Client: The target is the DUF4288 domain-containing protein from Mesorhizobium, possibly one domain of a longer protein. Every structure and every ranking discussed here is computed, not measured in a laboratory.
Target sequence: MARFNILWRIVVEAVDVEEAQATADEVARLAGIEGMQPVARYEEPPQWMTDVVMSEEAEETACLFGKCLARAGRLGNEWLAAALSDLAEGGECYATFNASERNRPKVAGLKWALVEVWAASHDM
Starting nanobody, numbered sequentially along the chain: EVQLVESGGGLVQAGGSLRLFCAASGFTFGDKQTAWLRQAPGKRREWVALILFSGQTAYADSVKDRFTISRDNAKNTVSLQMNSLKPEDTAIYFCARRIGVTEWLWGQGTQVTVSS

Predicted complex (target, then binder):
């Protein structure tokens, strides 16, 4: 067992902070994400962002990432996944969701989401 | 164009402190997430610290409670306060900023050397 970080990040589209927060809360509830911070204004109007990082023990990055992908699937059908070797020693796995006409989010207002997993522990 | 420049590296005795800075110029759409990584001679590059869009932070176990990442949004800078330095902390330190969905912008690095 090793310790890994899990990062969730979402961007929602809403007219004001109250609507944005309600949308983000529903995203978190549906995907089972705990500890998301309050939304804040993001670059392109009318977009809002929040994120959270947490840690879990798992055998390997891929095991934990698979569990994260199952939760991510509750938000939408098409996620673009990749493994990167350079950000952390144990490698990094991530998946992104981009809302579009062909890739509709299961929570109205969700525009983009990311889940990312990497090792929290480093040997030597 | 956005550029990252690290500064604040140098030589320090074990037990000492050092503060690294990462300055960005220009605008980066889509991502304010910033990380510090380091690469020691003969070793793979390793993640050290992360600060999220929300301001939440995370640290590698080897530096937890000794290093502190922080952000100054007015100056568009991120810093890494390194306390209780050990010879094992000797490395080139890089800052990286997420500039897109899957893209990172890297600085050139700053050398930190901790003598016994």
């Amino acid at each position: 067992m090793a310790r890994f970080n899990i990062l969730w990040r979402i961007v929602v589209e809403a007219v004001d902070v109250e609507e944005a927060q309600a949308t983000a809360d529903e995203v978190a509830r549906l995907a089972g994400i705990e500890g998301m911070q309050p939304v804040a204004r993001y670059e392109e109007p009318p977009q809002w962002m929040t994120d959270v990082v947490m840690s879990e023990e798992a055998e390997e990055t891929a095991c934990l990432f698979g569990k994260c992908l199952a939760r991510a699937g509750r938000l939408g059908n098409e996620w673009l996944a990749a493994a990167l070797s350079d950000l952390a020693e144990g490698g990094e796995c991530y998946a992104t969701f981009n809302a579009s006409e062909r890739n509709r989010p299961k929570v109205a207002g969700l525009k983009w989401a990311l889940v990312e997993v990497w090792a929290a522990s480093h040997d030597m | 164009e956005v550029q990252l420049v690290e500064s604040g590296g140098g030589l320090v005795q074990a037990g000492g402190s050092l503060r690294l800075f990462c300055a960005a110029s220009g605008f980066t759409f889509g991502d304010k997430q910033t990380a510090w990584l380091r690469q020691a001679p003969g070793k793979r590059r390793e993640w050290v610290a992360l600060i999220l869009f929300s301001g939440q932070t995370a640290y590698a176990d080897s530096v937890k409670d000794r290093f502190t990442i922080s952000r100054d949004n007015a100056k568009n800078t991120v810093s890494l306060q390194m306390n209780s330095l050990k010879p094992e902390d000797t490395a080139i330190y890089f800052c990286a900023r997420r500039i897109g969905v899957t893209e990172w912008l890297w600085g050139q690095g700053t050398q930190v050397t901790v003598s016994s």

Client: The first change is p.Phe53Ser, in CDR2. What does Phe53 do?

Consultant: Its ring packs against the target's Ala40, Tyr42 and Met49, while its backbone hydrogen-bonds to the target's Asp51. With serine, the design ranks far lower than the parent sequence, which stays in place. Ser53 gains a hydrogen bond to target Arg9 and still meets Met49, but the other contacts go, as does the backbone bond from neighboring Ser54 to Asp51. A small polar side chain probably cannot fill this largely hydrophobic site.

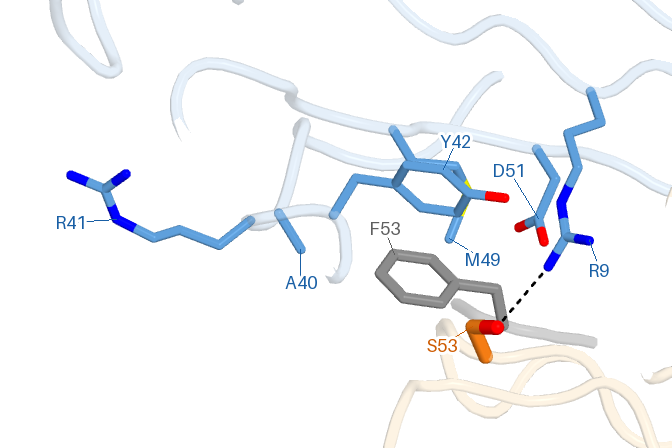
Close-up of p.Phe53Ser, with the old side chain gray, the new one orange and target residues including Tyr42, Met49 and Asp51 blue. The close-ups each come from a single predicted structure, whose polar contacts are dashed; the text counts only contacts that most of the models share.

Client: Next door is p.Ser54Tyr. What is the serine holding?

Consultant: Ser54 rests on target Gln37 and bonds to target Asp51 through both its backbone and its side chain. The tyrosine version ranks far lower, so the parent sequence is unchanged. Tyr54 reaches Gln37, Pro38 and Ala40, and its side chain bonds to the backbone of Val39, yet both links to Asp51 disappear and binder Phe53 loses Tyr42. The likely problem is bulk: a large ring seems to disturb a closely fitted stretch.

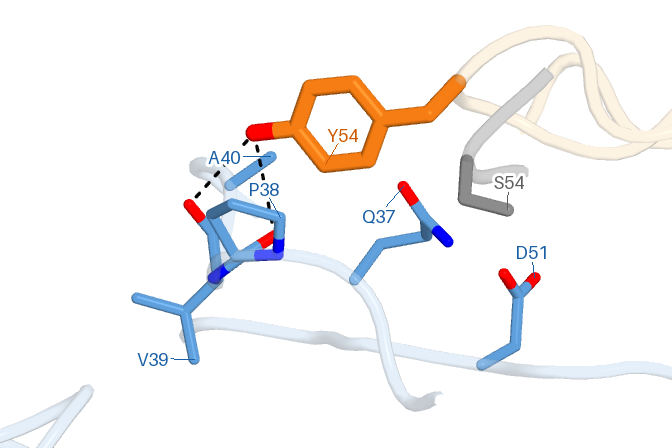
Close-up of p.Ser54Tyr with target residues Gln37, Pro38, Val39, Ala40 and Asp51.

Client: In CDR1, p.Asp31Thr swaps an acid for a neutral residue. What is at stake?

Consultant: A salt bridge between Asp31 and target Arg9. Even so, the change leaves the ranking level with the parent sequence, and it is not adopted. Thr31 has no lasting contact with the target. The inference is that this charge pair adds little to predicted binding in this background.

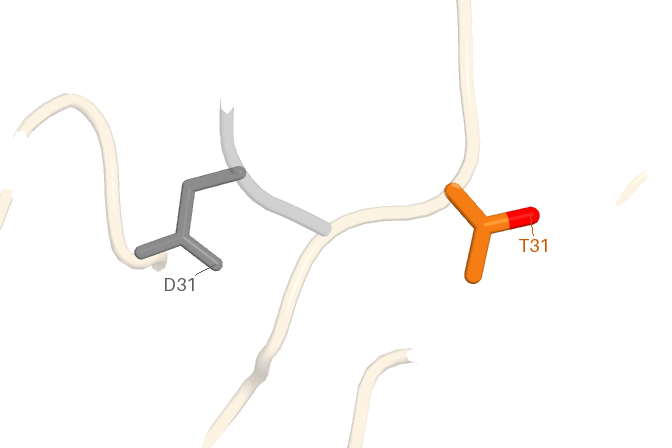
Close-up of p.Asp31Thr, with the old binder laid onto the new pose and no target residue close enough to be drawn.

Client: And p.Thr28His, also in CDR1?

Consultant: Thr28 has no lasting contact to lose. The histidine design ranks level, and the parent sequence carries on. His28 finds no steady partner either. Elsewhere, binder Val101 picks up target Tyr94 while binder Arg45 drops its bond to the backbone of Asp86. A residue this far from the target probably has little direct influence.

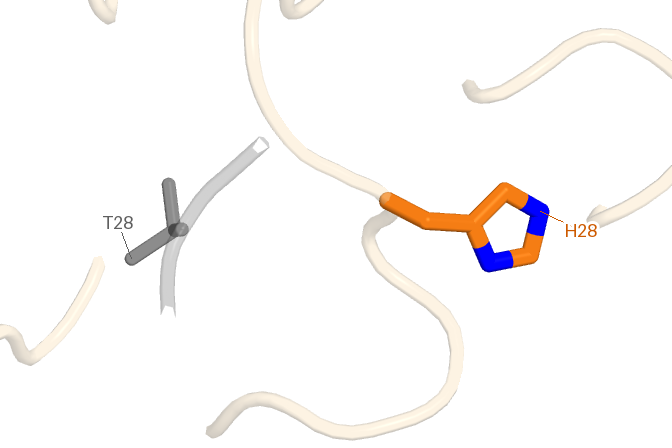
Close-up of p.Thr28His, with the old binder laid onto the new pose and no target residue close enough to be drawn.

Client: Now CDR3, with p.Arg98Met. What surrounds that arginine?

Consultant: Arg98 forms a salt bridge with target Glu116, though it also sits near the like charge of target Arg9. The methionine design ranks lower, so the change is dropped. Met98 only grazes Arg9 and has nothing to offer Glu116. Losing the positive charge that pairs with this acid is the likeliest cost.

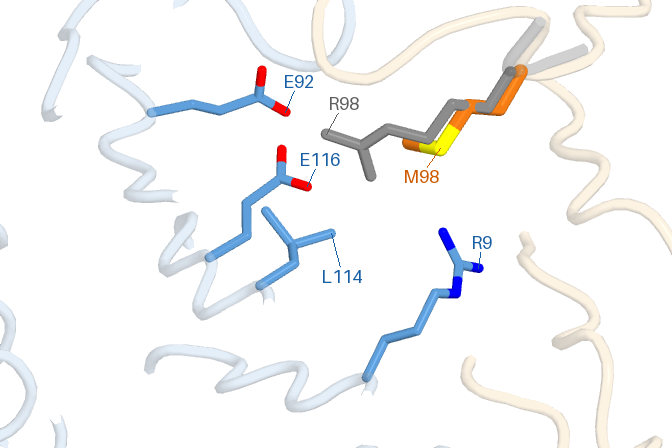
Close-up of p.Arg98Met with target residues Arg9, Glu92, Leu114 and Glu116.

Client: Back to position 53, this time with p.Phe53Ala. Phe53 still covers Ala40, Tyr42 and Met49?

Consultant: Yes, and its backbone still bonds to Asp51. The alanine design ranks lower, though the drop is smaller than with serine, and the parent sequence holds. Ala53 makes only slight contact with Met49 and Asp51, and Ser54 again loses its backbone bond to Asp51. Alanine is nonpolar but small, so missing bulk probably explains much of the loss.

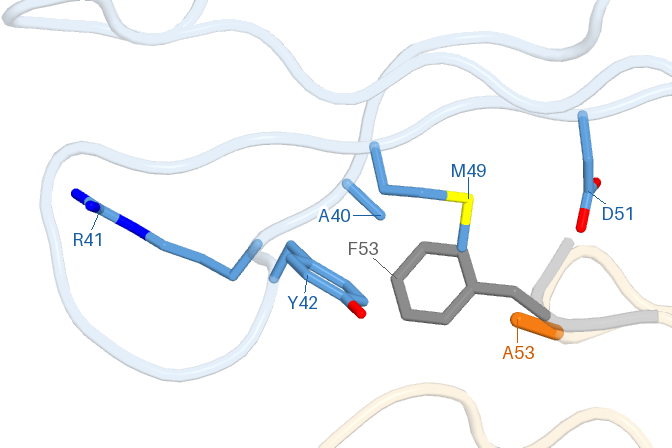
Close-up of p.Phe53Ala with target residues Ala40, Arg41, Tyr42, Met49 and Asp51.

Client: What about p.Arg98Ile, which also removes the arginine facing Glu116?

Consultant: It gives up the same salt bridge, and the design ranks far lower. The parent sequence remains. Ile98 barely reaches Arg9, and binder Gln56 loses its contact with target Val52. Again, an uncharged side chain probably cannot replace the pairing with Glu116. Why isoleucine fares worse than methionine is not clear from the contacts.

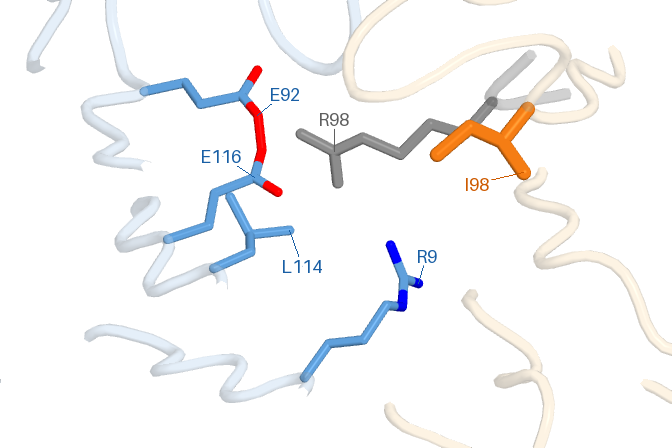
Close-up of p.Arg98Ile with target residues Arg9, Glu92, Leu114 and Glu116.

Client: In CDR2, p.Ala58Val is a modest enlargement. What does Ala58 touch?

Consultant: Target Val53, and only that. With valine the design ranks higher, so p.Ala58Val is carried into a new parent sequence. Val58 meets the same residue. Val101 gains Tyr94, while Arg45 loses its bond to Asp86 and binder Trp47 loses target Asn5. A slightly larger hydrophobic side chain probably covers Val53 better.

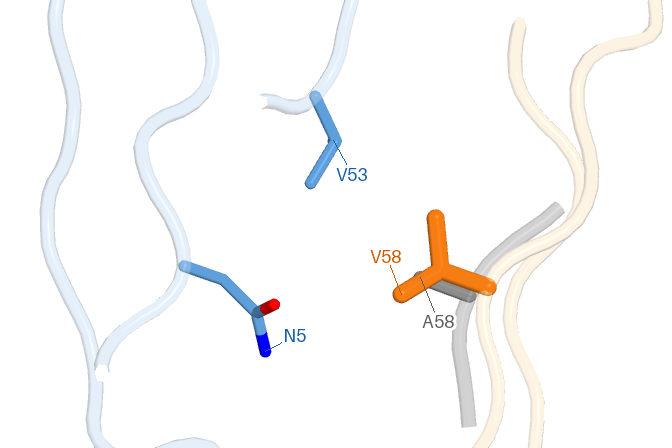
Close-up of p.Ala58Val with target residues Asn5 and Val53.

Client: Working from that sequence, p.Trp104Phe trades one aromatic for another in CDR3. What does the tryptophan contact?

Consultant: Trp104 packs on target Leu87. The phenylalanine design ranks level with the parent sequence, and tryptophan is kept. Phe104 packs on Leu87 too, so either aromatic ring probably serves this hydrophobic contact.

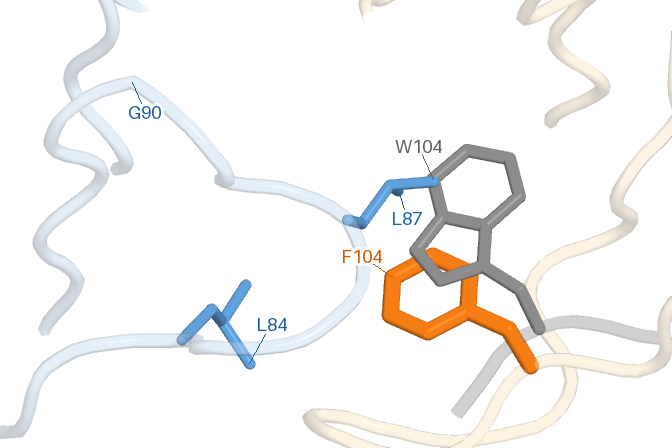
Close-up of p.Trp104Phe with target residues Leu84, Leu87 and Gly90.

Client: The next change is p.Phe29Ser, in CDR1. Is that phenylalanine used at the interface?

Consultant: It has no steady contact with the target. The serine design ranks higher, and p.Phe29Ser joins p.Ala58Val in the parent sequence. Ser29 hydrogen-bonds to target Glu43. Nearby, Asp31 now pairs with Arg9 and touches Tyr42, whereas Val101 loses Tyr94. A small polar residue plausibly suits the space beside an acidic side chain better than an idle hydrophobic ring.

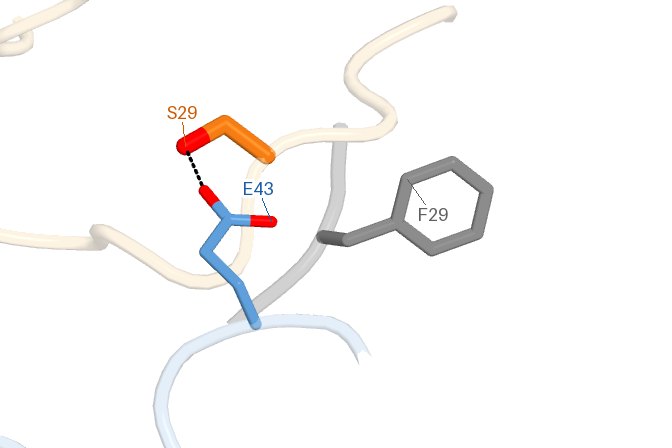
Close-up of p.Phe29Ser, with the old binder laid onto the new pose and target residue Glu43 drawn.

Client: Then p.Leu52Arg, in the middle of CDR2. What does the leucine cover?

Consultant: Target Leu7, Asp51, Val52 and Val53, a mostly hydrophobic group. Arginine sends the design far lower in the ranking, and the parent sequence stands. The model settles on no reliable placement for this variant, so new contacts cannot be described. A likely reason is that a long, charged side chain is poorly matched to Leu7 and the two valines.

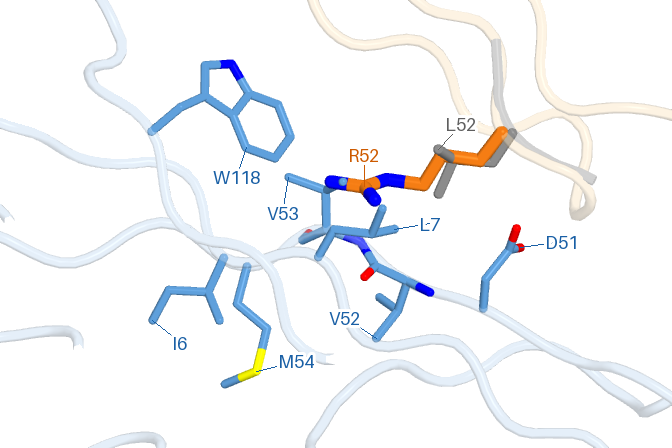
Close-up of p.Leu52Arg, with the variant laid onto the earlier design's pose and target residues including Leu7, Val52, Val53 and Trp118.

Client: Would p.Leu52His, smaller than arginine, sit any better among those residues?

Consultant: It also ranks far lower, leaving the parent sequence as it is. Once more the predicted placement is too uncertain to read contacts from. Histidine is shorter than arginine but still polar, which suggests that polarity itself is a poor match here.

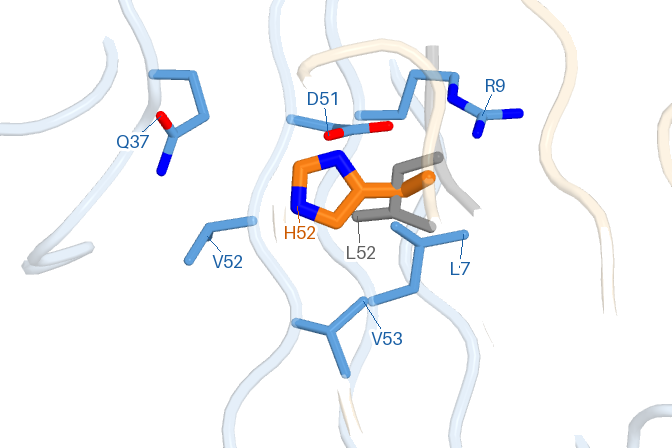
Close-up of p.Leu52His with target residues Leu7, Arg9, Gln37, Asp51, Val52 and Val53.

Client: Position 54 returns with p.Ser54Ala. What would alanine give up?

Consultant: In the current parent sequence, the Ser54 side chain bonds to both the side chain and the backbone of Asp51, its own backbone bonds there too, and it packs on Gln37. The alanine design ranks level, and serine stays. Ala54 keeps the Gln37 contact and the backbone bond. Binder Glu46 gains a bond to target His122, while Trp104 loses Leu87. Small size probably matters more here than the serine hydroxyl.

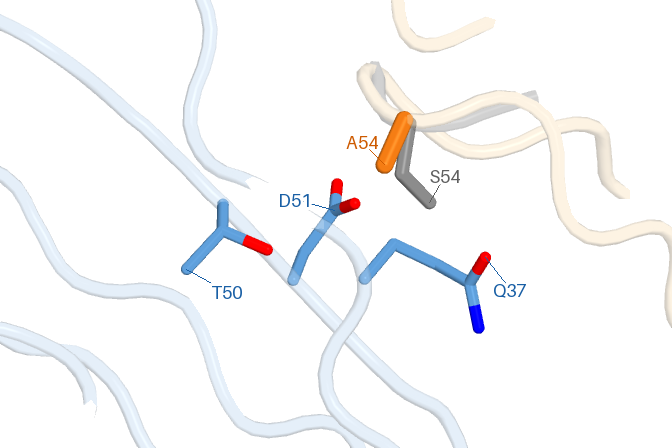
Close-up of p.Ser54Ala with target residues Gln37, Thr50 and Asp51.

Client: And p.Arg98His, which keeps a ring nitrogen near Glu116?

Consultant: Arg98 still holds its salt bridge to Glu116 at this point. The histidine design ranks far lower and is set aside. His98 barely meets Arg9 and makes no contact with Glu116. Binder Lys32 pairs with target Glu43, but Ser29 loses that residue and Asp31 loses both Arg9 and Tyr42. Histidine is shorter than arginine and often uncharged, so it is probably a weak substitute.

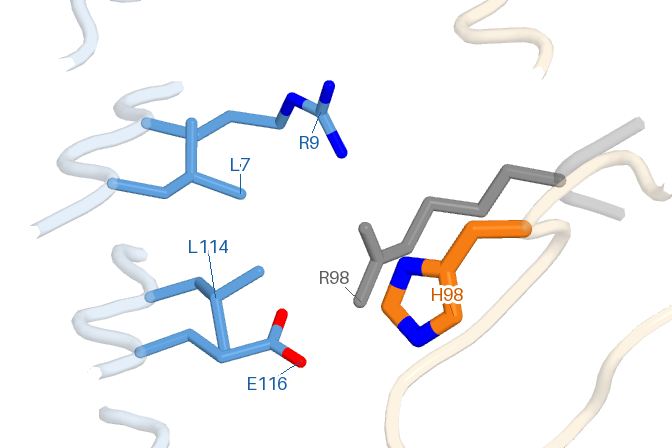
Close-up of p.Arg98His with target residues Leu7, Arg9, Leu114 and Glu116.

Client: Still in CDR3, there is p.Val101Gln. What does the valine do?

Consultant: It packs on target Thr96. The glutamine design ranks higher, so p.Val101Gln is carried forward with the two earlier gains. Gln101 hydrogen-bonds to target Asn98 and packs on Trp112. Glu46 also gains a bond to His122, though binder Gln33 loses one to Arg9. A longer, polar side chain probably suits a spot that offers a polar partner beside an aromatic one.

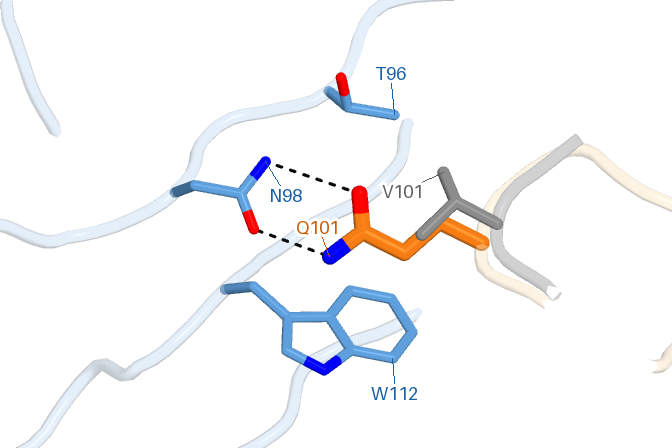
Close-up of p.Val101Gln with target residues Thr96, Asn98 and Trp112.

Client: From there, p.Leu50Ile alters only the shape of a CDR2 side chain. What is its partner?

Consultant: Leu50 packs on target Trp118. Isoleucine ranks level with the parent sequence, which keeps leucine. Ile50 packs on the same tryptophan, and Gln33 regains its bond to Arg9. The two side chains are alike in size and hydrophobicity, which probably explains the small effect.

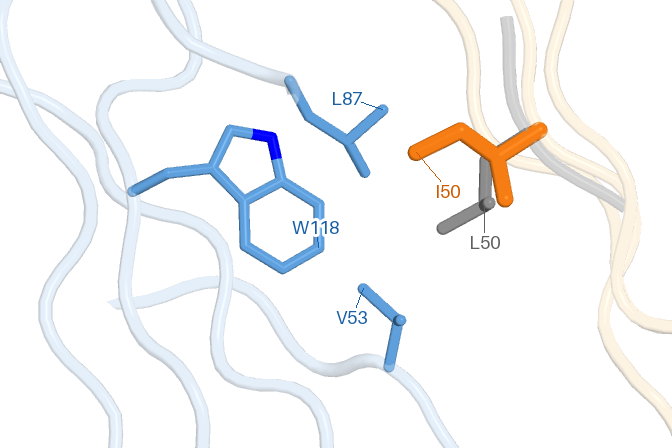
Close-up of p.Leu50Ile with target residues Val53, Leu87 and Trp118.

Client: Now p.Ser29His, replacing the serine adopted earlier. Is its bond to Glu43 still there?

Consultant: It is, until the change removes it. The histidine design nevertheless ranks level, and Ser29 is retained. His29 only brushes Tyr42 and Glu43. So the serine bond may not be essential, and part of the earlier gain could come from removing the phenylalanine.

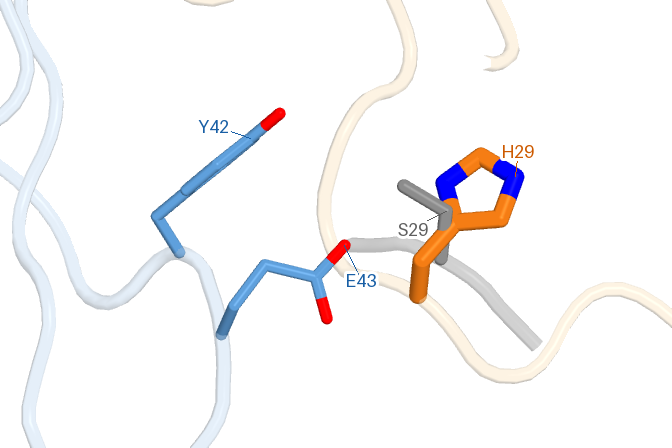
Close-up of p.Ser29His with target residues Tyr42 and Glu43.

Client: At position 50, p.Leu50Val shortens the side chain facing Trp118. How does that go?

Consultant: The ranking is level again, with no change to the parent sequence. Val50 has no steady target contact, so the packing on Trp118 is lost. Binder Gly30 gains a backbone-to-backbone bond with Tyr42, and Gln33 one to Arg9. These may offset the loss, though the contacts cannot prove it.

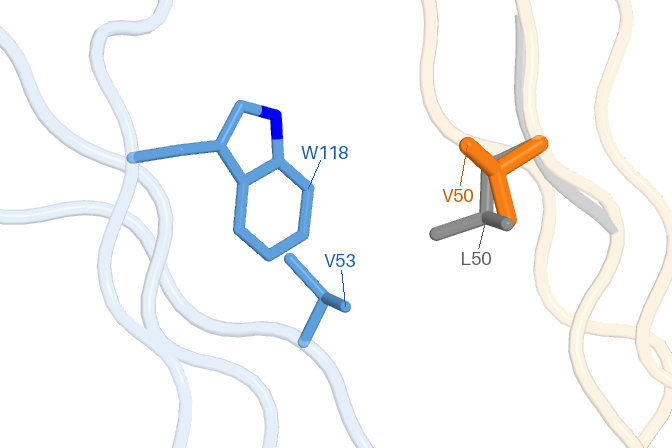
Close-up of p.Leu50Val with target residues Val53 and Trp118.

Client: Position 52 comes up again with p.Leu52Phe. Does an aromatic ring work where leucine meets Leu7, Asp51, Val52 and Val53?

Consultant: It ranks level, and leucine stays in the parent sequence. Phe52 packs on Leu7, Val53 and Trp118. Trp47 gains His122 and Gln56 gains Val52, while Ser29 loses Glu43, Asp31 loses Tyr42 and Glu46 loses its bond to His122. Unlike arginine and histidine, phenylalanine is hydrophobic, which probably lets it fit here.

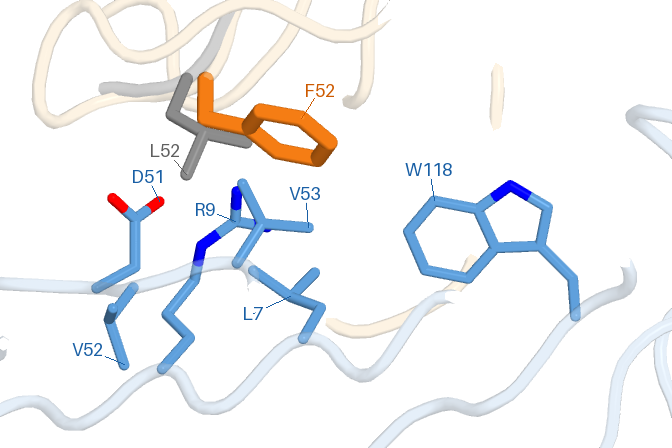
Close-up of p.Leu52Phe with target residues Leu7, Arg9, Asp51, Val52, Val53 and Trp118.

Client: Which design stands best overall?

Consultant: The one combining p.Ala58Val, p.Phe29Ser and p.Val101Gln. It ranks far higher than the starting nanobody, and its predicted interface is confident. Whether it binds in reality is unknown.
Best design: EVQLVESGGGLVQAGGSLRLFCAASGFTSGDKQTAWLRQAPGKRREWVALILFSGQTVYADSVKDRFTISRDNAKNTVSLQMNSLKPEDTAIYFCARRIGQTEWLWGQGTQVTVSS

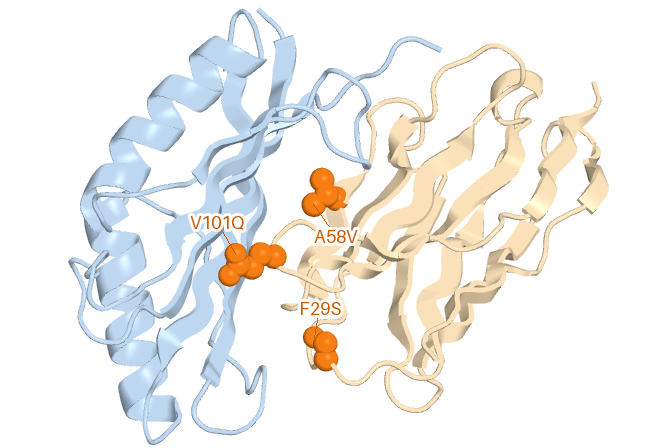
The whole complex, target pale blue and binder pale orange, with the side chains that differ from the start as orange spheres.

Client: What, then, does this target want from a binder?

Consultant: The predictions favor a hydrophobic center in CDR2. Position 53 wants a large aromatic side chain over Ala40, Tyr42 and Met49; alanine and serine both rank lower. Position 52 accepts leucine or phenylalanine against Leu7 and Val53, but not arginine or histidine. Position 58 favors valine over alanine beside Val53. Position 50 is tolerant: leucine, isoleucine and valine rank level.

Position 54 should stay small, next to Asp51. Serine and alanine rank level there, while tyrosine falls far behind.

In CDR3, position 98 calls for arginine, probably for its charge pair with Glu116. Methionine, isoleucine and histidine all rank lower, even though target Arg9 lies close by. Position 101 favors glutamine over valine, near Asn98 and Trp112. Position 104 takes either tryptophan or phenylalanine against Leu87.

CDR1 appears more forgiving. Serine at 29 ranks higher than phenylalanine, but histidine matches serine, so the bond to Glu43 is not clearly the cause. Asp31 can pair with Arg9, yet threonine ranked level in the starting sequence; that swap is untested in the best design. Position 28 has no steady contact with threonine or histidine.

The main things to avoid are polar or charged side chains at 52, small ones at 53, bulk at 54 and loss of the arginine at 98. A new hydrogen bond is no guarantee either: Ser53 and Tyr54 each gain one, and both designs rank far lower.